Nanobody Mutants Against a Labrys Glutathione S-Transferase Family Protein

Target, a glutathione S-transferase family protein from Labrys (possibly one domain of it): MVYTLWGEPDSGSFMVEAALAEAGQDVHLIDIDLTKDEQHNAQYLAINPLGKIPALRFNDGTTIVQSAAILLALSEEHPEARLMPAHDAPDRRHALRWLIHVAAEIYPLIELYDYPLRFAPPETHETAMRSRVRQRIRERWQLVEQAASAEGSFLLSGFSAIDLAIAAISNWAIGNEWRAKECPKLTRITETVAQRPVIAPIWRRHFGEQEN
Starting binder, a nanobody, numbered sequentially along the chain: DVQLVESGGGLVQAGGSLRLSCAASGFTFGRYSMYWGRQAPGKGREWVSGIDHNGRTTAYASSVKGRFTISRDNAKNTLYLQMNNLKPEDTALYYCVKGGPLSGRGGDEEDDYDYWGQGTQVTVSS

The two are predicted to dock like this:
């Protein structure tokens, strides 16, 4: 049975696509071009009234949105993929807390950074607003950095969906030089995710044609 | 290599109309928010209007709302300002301003600053 994922390269849909690949699941991709504002077409708003990606349709026909919710649902359907610690594992609550920190404390600030006109009138200087938002995003990533293991995964117990969220979302707004200097554990987590065999081709499609 | 070249200014009587254009080059125009700013004689710069990368969100200073319309044509890399019912207090040097990009290409600290064009003069006589 095939999942359907609405997304775009270099978006939150990376997390869901990578999670499905780790679970060994095929997916039908439907691209939504954000530069053409296709997320606000009537066809897509019928799927997600907020006009945001990703959205995932499951085998039973249900469709859900919110990348963290999708990752949690996939972890329940595919426990063998180990996207999250088991229900009663000692690090389960810690994992939930930090997945939600990324999804609820960091990811919404990316919208403020990208689309300041949605939140402030033109009298507000865009650069000043973006700079202040970037500072807040950086501070919240520093908390994730402090909590991360040094082993190439956020959890000491190994790979999880938190690593996928870090790898996707920490690419945005904060600057790669800053991240490398101030967040070396997050940088290592990102590199580790990008090099996982089933994720590597997905990573290149989303983020990377950087030739050396 | 960023270049913003404004045109369409001139002398016009109160109540008249002008359409300003800004030709953009040296960057991927459709990924950036754009603005019009102005500077009246003896005054500081003020923001007039803004438009996001795909044109869906527009905003206006209260002094021009209902009279001015910002638009963009991403296929032509051009920003516009239609100015109707012009008043003497609209007399100013009008600037095209490049805002910030969508963040989806990995953050770059240089993306956090505005870039202003040379300006085009609008003079509204009584």
């Amino acid at each position: 049975m095939v999942y359907t994922l609405w997304g775009e390269p270099d978006s939150g849909s990376f997390m869901v696509e990578a999670a499905l690949a780790e679970a060994g699941q095929d997916v039908h991709l439907i691209d939504i071009d954000l530069t053409k504002d296709e997320q606000h077409n009537a066809q897509y708003l019928a799927i997600n009234p907020l006009g945001k990606i990703p959205a995932l349709r499951f085998n039973d026909g249900t469709t859900i949105v919110q990348s963290a919710a999708i990752l949690l649902a996939l972890s329940e359907e595919h426990p063998e993929a180990r996207l999250m610690p088991a229900h009663d594992a000692p690090d389960r609550r810690h994992a939930l807390r930090w997945l939600i920190h990324v999804a609820a404390e960091i990811y919404p600030l990316i919208e403020l950074y990208d689309y300041p006109l949605r939140f402030a009138p033109p009298e507000t200087h865009e650069t000043a607003m973006r700079s202040r938002v970037r500072q807040r995003i950086r501070e919240r990533w520093q908390l994730v950095e402090q909590a991360a293991s040094a082993e190439g995964s956020f959890l000491l117990s190994g790979f999880s969906a938190i690593d996928l969220a870090i790898a996707a979302i920490s690419n945005w707004a904060i600057g790669n030089e800053w991240r490398a200097k101030e967040c070396p554990k997050l940088t290592r987590i990102t590199e580790t995710v990008a090099q996982r065999p089933v994720i590597a081709p997905i990573w290149r499609r989303h983020f990377g044609e950087q030739e050396n | 290599d960023v270049q913003l070249v404004e045109s369409g200014g001139g002398l016009v009587q109160a109540g008249g109309s002008l359409r300003l254009s800004c030709a953009a080059s040296g960057f991927t125009f459709g990924r950036y928010s754009m603005y019009w700013g102005r500077q009246a004689p003896g005054k500081g710069r003020e923001w007039v209007s803004g438009i996001d990368h795909n044109g869906r969100t527009t905003a206006y200073a209260s002094s021009v709302k209902g009279r001015f319309t910002i638009s963009r044509d991403n296929a032509k890399n051009t920003l516009y300002l239609q100015m109707n019912n012009l008043k003497p207090e609209d007399t100013a040097l009008y600037y095209c301003v490049k805002g910030g990009p969508l963040s989806g290409r990995g953050g770059d600290e240089e993306d956090d600053y505005d870039y202003w064009g040379q300006g085009t003069q609008v003079t509204v006589s009584s």

Every effect reported here rests on an interface score from a structure prediction model, so structures and outcomes alike are computed, not measured.

1. After p.Ser33Leu + p.Leu102Lys, how well is this binder predicted to bind? In the starting design, Ser33 in CDR1 hydrogen-bonds to target Glu126, and Leu102 in CDR3 packs against target Tyr115.
Prediction: Probably better than before, and the double mutant becomes the best design so far. Leu33 now packs on target Pro116 and Leu117, while Lys102 hydrogen-bonds to target Tyr115 and lies against target Asp114. A likely reason is that a greasy side chain suits Pro116 and Leu117 and a positive one suits Asp114, though the two mutations are not separated.

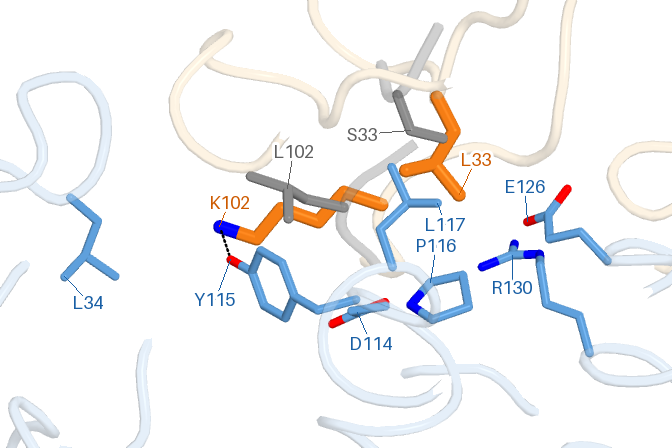
Close-up of p.Ser33Leu + p.Leu102Lys with target Asp114, Tyr115, Pro116, Leu117 and Glu126; the old side chains are gray, the new ones orange and the target's residues blue. Dashes in these pictures mark polar contacts in a single prediction; some don't hold up in repeat predictions, and the text doesn't count them.

2. Is p.Leu33Glu + p.Pro101Ser predicted to weaken the interaction between the binder and the target? Leu33 packs on target Pro116 and Leu117. Pro101, in CDR3, offers a backbone hydrogen bond to target Arg130.
Prediction: Yes, it weakens the interaction, and by a large margin; the best design so far stays in place. The model cannot settle on a reliable placement for this mutant, so no new contacts can be read. Glu33 would bring a negative charge to a nonpolar patch, which may contribute, but the share of Pro101Ser is unknown.

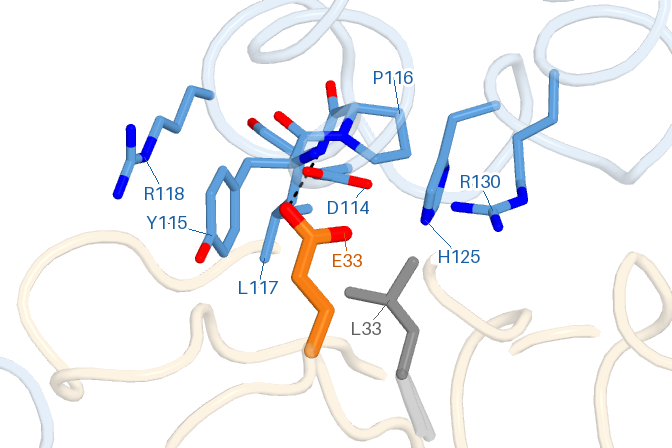
Close-up of p.Leu33Glu with target Pro116, Leu117 and Arg130.

3. Is p.Gly50Ile predicted to bring about stronger binding than that of the best design so far? Gly50, in CDR2, has only slight contact with target Leu117 and Pro122.
Prediction: No, weaker binding is expected, and the drop is large, so Gly50 is kept. The mutant's pose is too uncertain to show what Ile50 touches. Glycine has no side chain and isoleucine a bulky one, so crowding is a plausible cause.

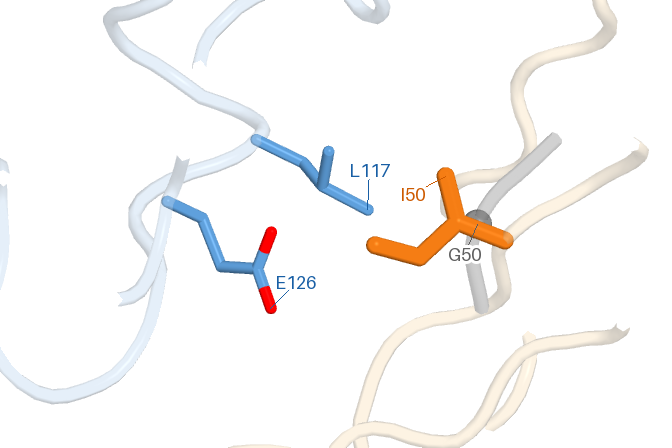
Close-up of p.Gly50Ile with target Leu117 and Glu126.

4. For predicted binding to the target, is the p.Ala59Lys variant an upgrade or a downgrade? Ala59, in CDR2, packs on target Pro122 and does little else.
Prediction: An upgrade, and a large one; Lys59 is carried forward in the new best design so far. Its side chain forms a salt bridge with target Glu126, hydrogen-bonds to the backbone of target Pro121 and Thr124, and packs on target Leu117. Nearby, Tyr35 and Trp47 now pack on target His125, and Ser62 hydrogen-bonds to target Glu123. The gain probably comes from a long, positive side chain meeting an acidic residue.

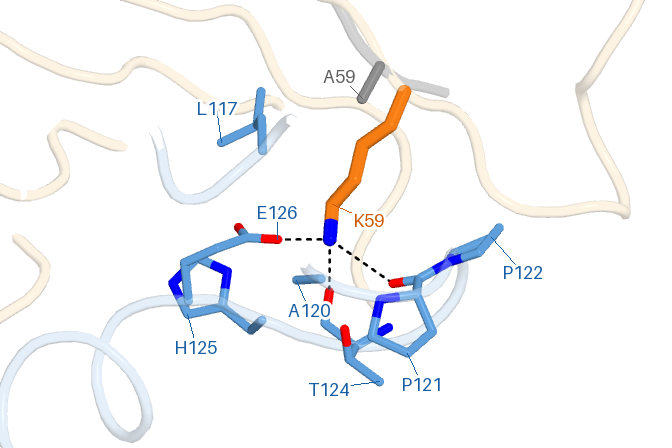
Close-up of p.Ala59Lys with target Leu117, Pro121, Pro122, Thr124 and Glu126.

5. What would you expect if p.Pro101Leu were applied to the binder and then tested against the target? Pro101 contributes its backbone hydrogen bond to target Arg130.
Prediction: Expect weaker binding, likely; Pro101 stays. Leu101 keeps the same backbone hydrogen bond, and Thr57 even gains packing on target Arg118. The listed contacts therefore do not explain the loss.

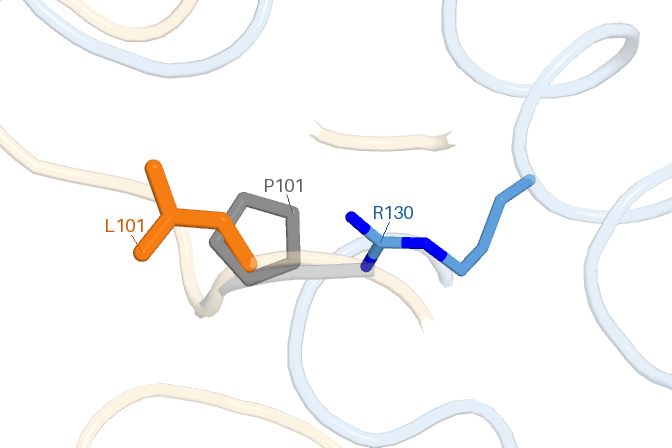
Close-up of p.Pro101Leu with target Arg130.

6. After p.Tyr35Trp + p.Lys102Arg, how well is this binder predicted to bind? Tyr35, in CDR1, hydrogen-bonds to target Glu126 and packs on it and on target His125. Lys102 hydrogen-bonds to target Tyr115 and packs on it and on target Asp114.
Prediction: Probably much less well than before, so neither mutation is kept. The modelled interface is no longer dependable enough to list contacts. Tryptophan is larger than tyrosine and lacks its hydroxyl, which may hurt beside Glu126; arginine at least preserves the charge of Lys102. The pair cannot be untangled here.

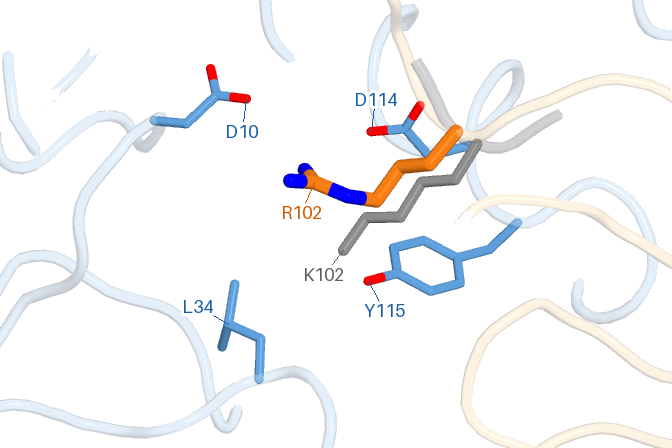
Close-up of p.Lys102Arg with target Asp10, Leu34, Asp114 and Tyr115.

7. Is p.Leu33Arg + p.His53Tyr + p.Lys102Leu predicted to weaken the interaction between the binder and the target? Leu33 packs on target Pro116, Leu117 and Arg130. His53, in CDR2, only grazes target Asp114, and Lys102 has the contacts with target Asp114 and Tyr115 just described.
Prediction: Yes, it weakens the interaction greatly, and the best design so far is unchanged. The model gives no trustworthy pose for this mutant. Arg33 would set a positive charge near target Arg130, and Leu102 would remove one near target Asp114; either could matter, but no single mutation can be blamed.

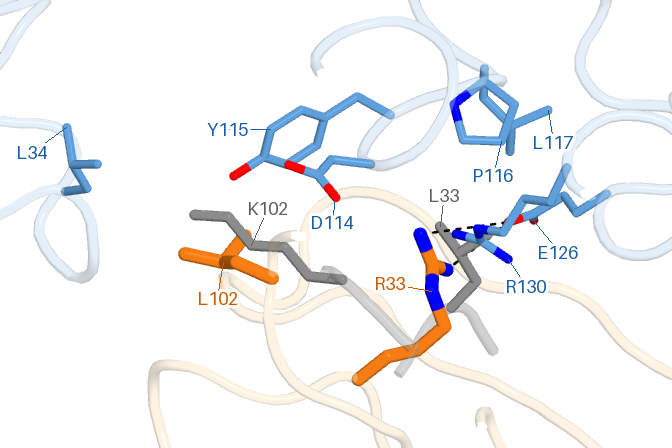
Close-up of p.Leu33Arg + p.Lys102Leu with target Asp114, Tyr115, Pro116, Leu117 and Arg130.

8. Is p.Gly104Val + p.Arg105Gly + p.Gly107Asn predicted to bring about stronger binding than that of the best design so far? All three sit in CDR3. Arg105 packs on target Phe207, and its side chain hydrogen-bonds to the backbone of target His206 and Glu209. Gly104 lightly meets target Asp10, Asn171 and Trp172, and Gly107 lightly meets target Gly175 and Asn176.
Prediction: Yes, stronger binding is expected, and all three mutations are carried forward. Gly105 now makes a backbone hydrogen bond to target Asp10, and neighbouring Gly106 makes one to target Asn171. Val104 and Asn107 still have only light contact. Since the arginine's contacts vanish and Lys102 loses its hydrogen bond to target Tyr115, the contacts show a trade rather than a clear cause.

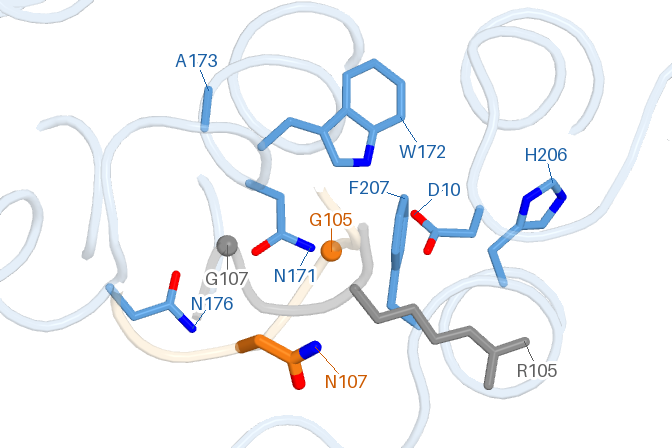
Close-up of p.Arg105Gly + p.Gly107Asn with target Asp10, Asn171, Asn176, His206 and Phe207.

9. For predicted binding to the target, is the p.Gly105Trp + p.Asp114Gln variant an upgrade or a downgrade? Gly105 has its backbone hydrogen bond to target Asp10. The binder's Asp114, late in CDR3, hydrogen-bonds to target His125 and Thr127 and packs on His125.
Prediction: A downgrade, and a severe one; both original residues stay. No reliable contacts emerge from the modelled complex. Tryptophan is far bulkier than glycine and glutamine lacks aspartate's charge, so either change could be at fault.

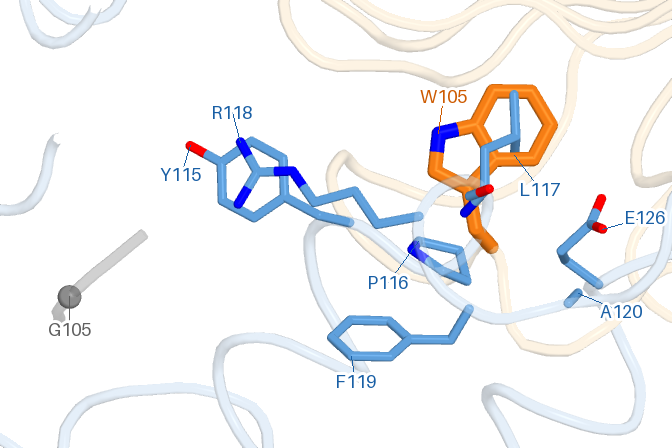
Close-up of p.Gly105Trp, laid onto the earlier design's pose, with target Tyr115, Pro116, Leu117 and Phe119.

10. What would you expect if p.Tyr35Met + p.Asn54Met + p.Asp114Gly were applied to the binder and then tested against the target? Tyr35 hydrogen-bonds to target Glu126. Asn54, in CDR2, hydrogen-bonds to target Asp37 and to the backbone of target Leu34. The binder's Asp114 reaches target His125 and Thr127.
Prediction: Expect much weaker binding, likely; the best design so far holds. The mutant's arrangement on the target is left unresolved. All three replacements lack the polar group that made those hydrogen bonds, a plausible shared cause, though their separate effects are unknown.

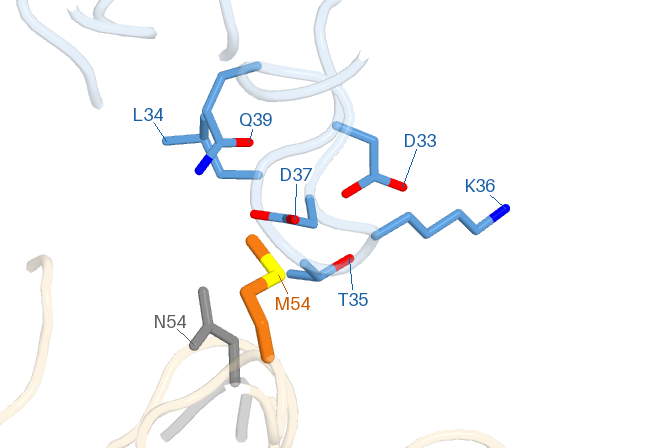
Close-up of p.Asn54Met with target Leu34, Asp37 and Gln39.

11. After p.Pro101Trp + p.Ser103Leu + p.Gly106Trp, how well is this binder predicted to bind? Pro101 and Gly106 use their backbones, hydrogen-bonding to target Arg130 and to target Asn171 and Asn176, respectively. Ser103 hydrogen-bonds to target Asp114 through both backbone and side chain, and packs on target Tyr113, Trp172 and Ala173.
Prediction: Probably far less well than before, so none of the three is kept. The model does not commit to a binding pose. Two large tryptophans may crowd this stretch of CDR3, and Leu103 cannot replace the serine's side-chain hydrogen bond, but the contributions stay mixed.

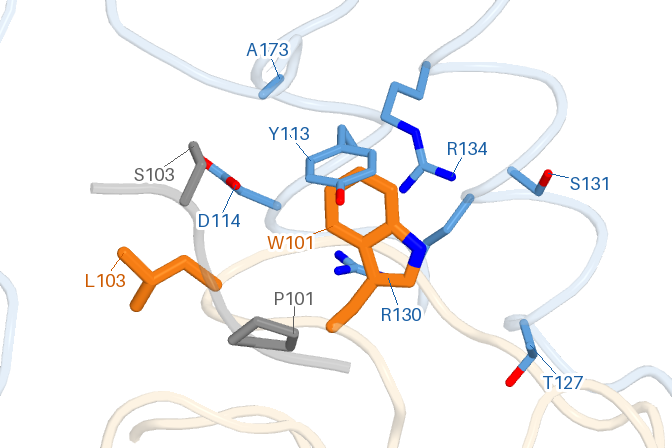
Close-up of p.Pro101Trp + p.Ser103Leu, laid onto the earlier design's pose, with target Tyr113, Asp114, Arg130 and Ala173.

12. Is p.Leu33Phe + p.Ser103Asp + p.Asp114Thr predicted to weaken the interaction between the binder and the target? Leu33 packs on target Pro116 and Leu117, Ser103 hydrogen-bonds to target Asp114, and the binder's Asp114 hydrogen-bonds to target His125 and Thr127.
Prediction: Yes, it weakens the interaction by a large amount, and the best design so far remains. New contacts cannot be assigned with any confidence. Asp103 would place a negative charge near target Asp114, a likely source of repulsion, but Phe33 and Thr114 may also contribute.

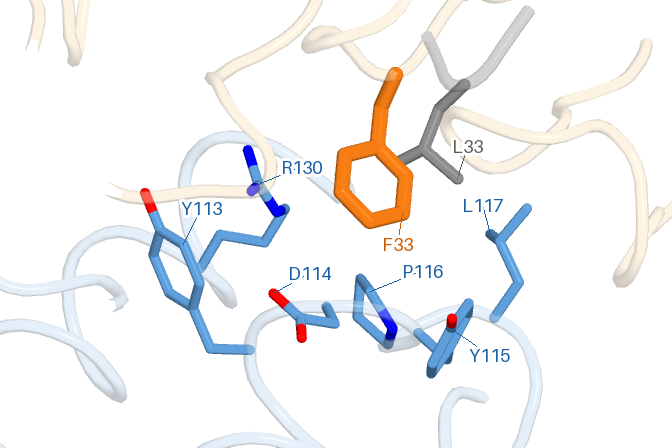
Close-up of p.Leu33Phe with target Tyr115, Pro116, Leu117 and Arg130.

13. Is p.Ser103Asn predicted to bring about stronger binding than that of the best design so far? Ser103 has the same hydrogen bonds to target Asp114 and packing on target Tyr113, Trp172 and Ala173.
Prediction: No, weaker binding is expected, and Ser103 stays. Asn103 has only faint contact with target Asp10 and Asp114, and both serine hydrogen bonds are gone. Elsewhere, Asn54 loses its contacts with target Asp37. Asparagine is polar too, so its larger size is the likelier problem.

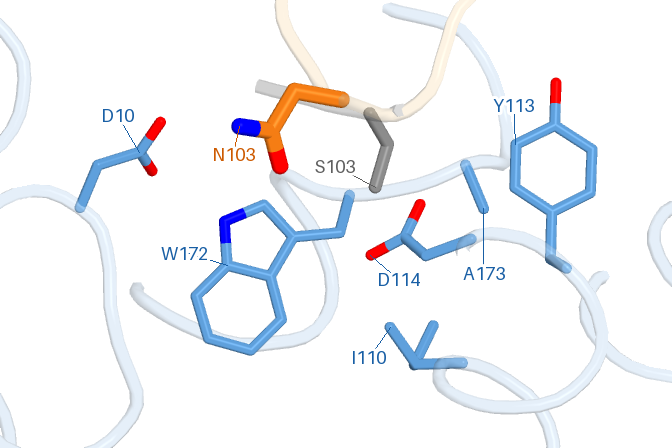
Close-up of p.Ser103Asn with target Asp10, Tyr113, Asp114, Trp172 and Ala173.

14. For predicted binding to the target, is the p.Lys59Ala variant an upgrade or a downgrade? Lys59 has its salt bridge with target Glu126, its hydrogen bonds to the backbone of target Pro121 and Thr124, and packing on target Leu117, Pro122 and Glu126.
Prediction: A downgrade, so Lys59 is retained. Ala59 keeps only the packing on target Pro122. Ser62 loses its hydrogen bond to target Glu123, and the binder's Asp112 its salt bridge with target Arg130, while Val104 gains contacts with target Asp114 and Trp172. Losing the positive charge opposite Glu126 is the likely reason.

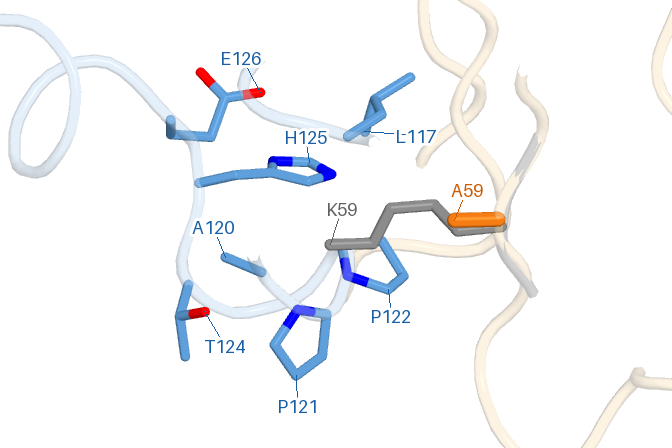
Close-up of p.Lys59Ala with target Leu117, Pro121, Pro122, Thr124 and Glu126.

15. What would you expect if p.Leu33Tyr + p.Lys102Arg were applied to the binder and then tested against the target? Leu33 packs on target Pro116 and Leu117, and Lys102 on target Asp114 and Tyr115.
Prediction: Expect much weaker binding, likely; both residues stay. The computed pose is too unsure to reveal replacement contacts. Tyrosine is larger and more polar than leucine, which may suit the nonpolar patch poorly, but the arginine's part is not isolated.

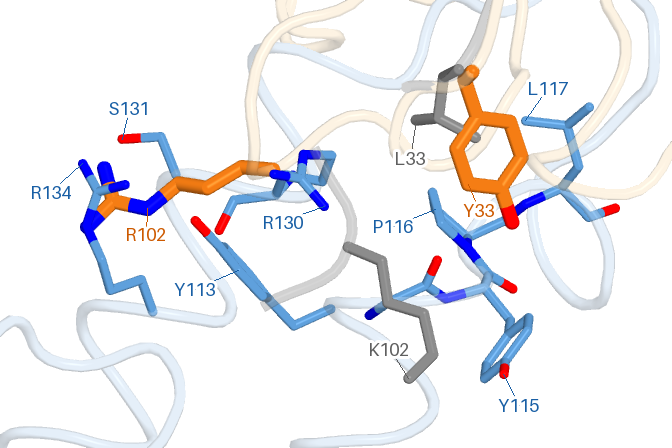
Close-up of p.Leu33Tyr + p.Lys102Arg, laid onto the earlier design's pose, with target Asp114, Tyr115, Pro116, Leu117 and Arg130.

The overall best is the mutant from question 8, carrying Leu33, Lys59, Lys102, Val104, Gly105 and Asn107. It is predicted to bind far better than the starting design.

Final binder: DVQLVESGGGLVQAGGSLRLSCAASGFTFGRYLMYWGRQAPGKGREWVSGIDHNGRTTKYASSVKGRFTISRDNAKNTLYLQMNNLKPEDTALYYCVKGGPKSVGGNDEEDDYDYWGQGTQVTVSS

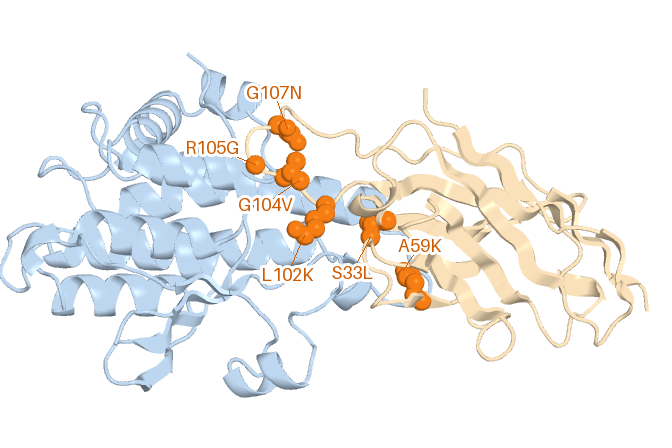
The whole final complex, with the target pale blue, the binder pale orange and the side chains that differ from the start shown as orange spheres.

What does this target want from a binder? The clearest answer is at position 59, examined alone in both directions: the predictions favor a long, positive side chain that reaches target Glu126. Position 103 favors a small serine beside target Asp114; asparagine alone is predicted to be worse. Gly50 is best kept, since bulky isoleucine is predicted to be far worse, and Pro101 is best kept too, although the contacts do not say why.

Other lessons are less certain because mutations came together. At position 33, leucine suits target Pro116 and Leu117, and every mutant replacing it with a charged or aromatic residue is predicted to fare far worse. Lysine at 102 sits well near target Asp114 and Tyr115. Tyr35, Asn54 and the binder's Asp114 seem worth keeping for their hydrogen bonds, and Gly105 and Gly106 for backbone contacts that bulky side chains might disturb. The binder's Asp112 and Glu109, never mutated here, pair with target arginines in the model. Overall, the predictions favor matching opposite charges, keeping nonpolar contact at 33, and avoiding bulk at the glycines of CDR2 and CDR3 that meet the target.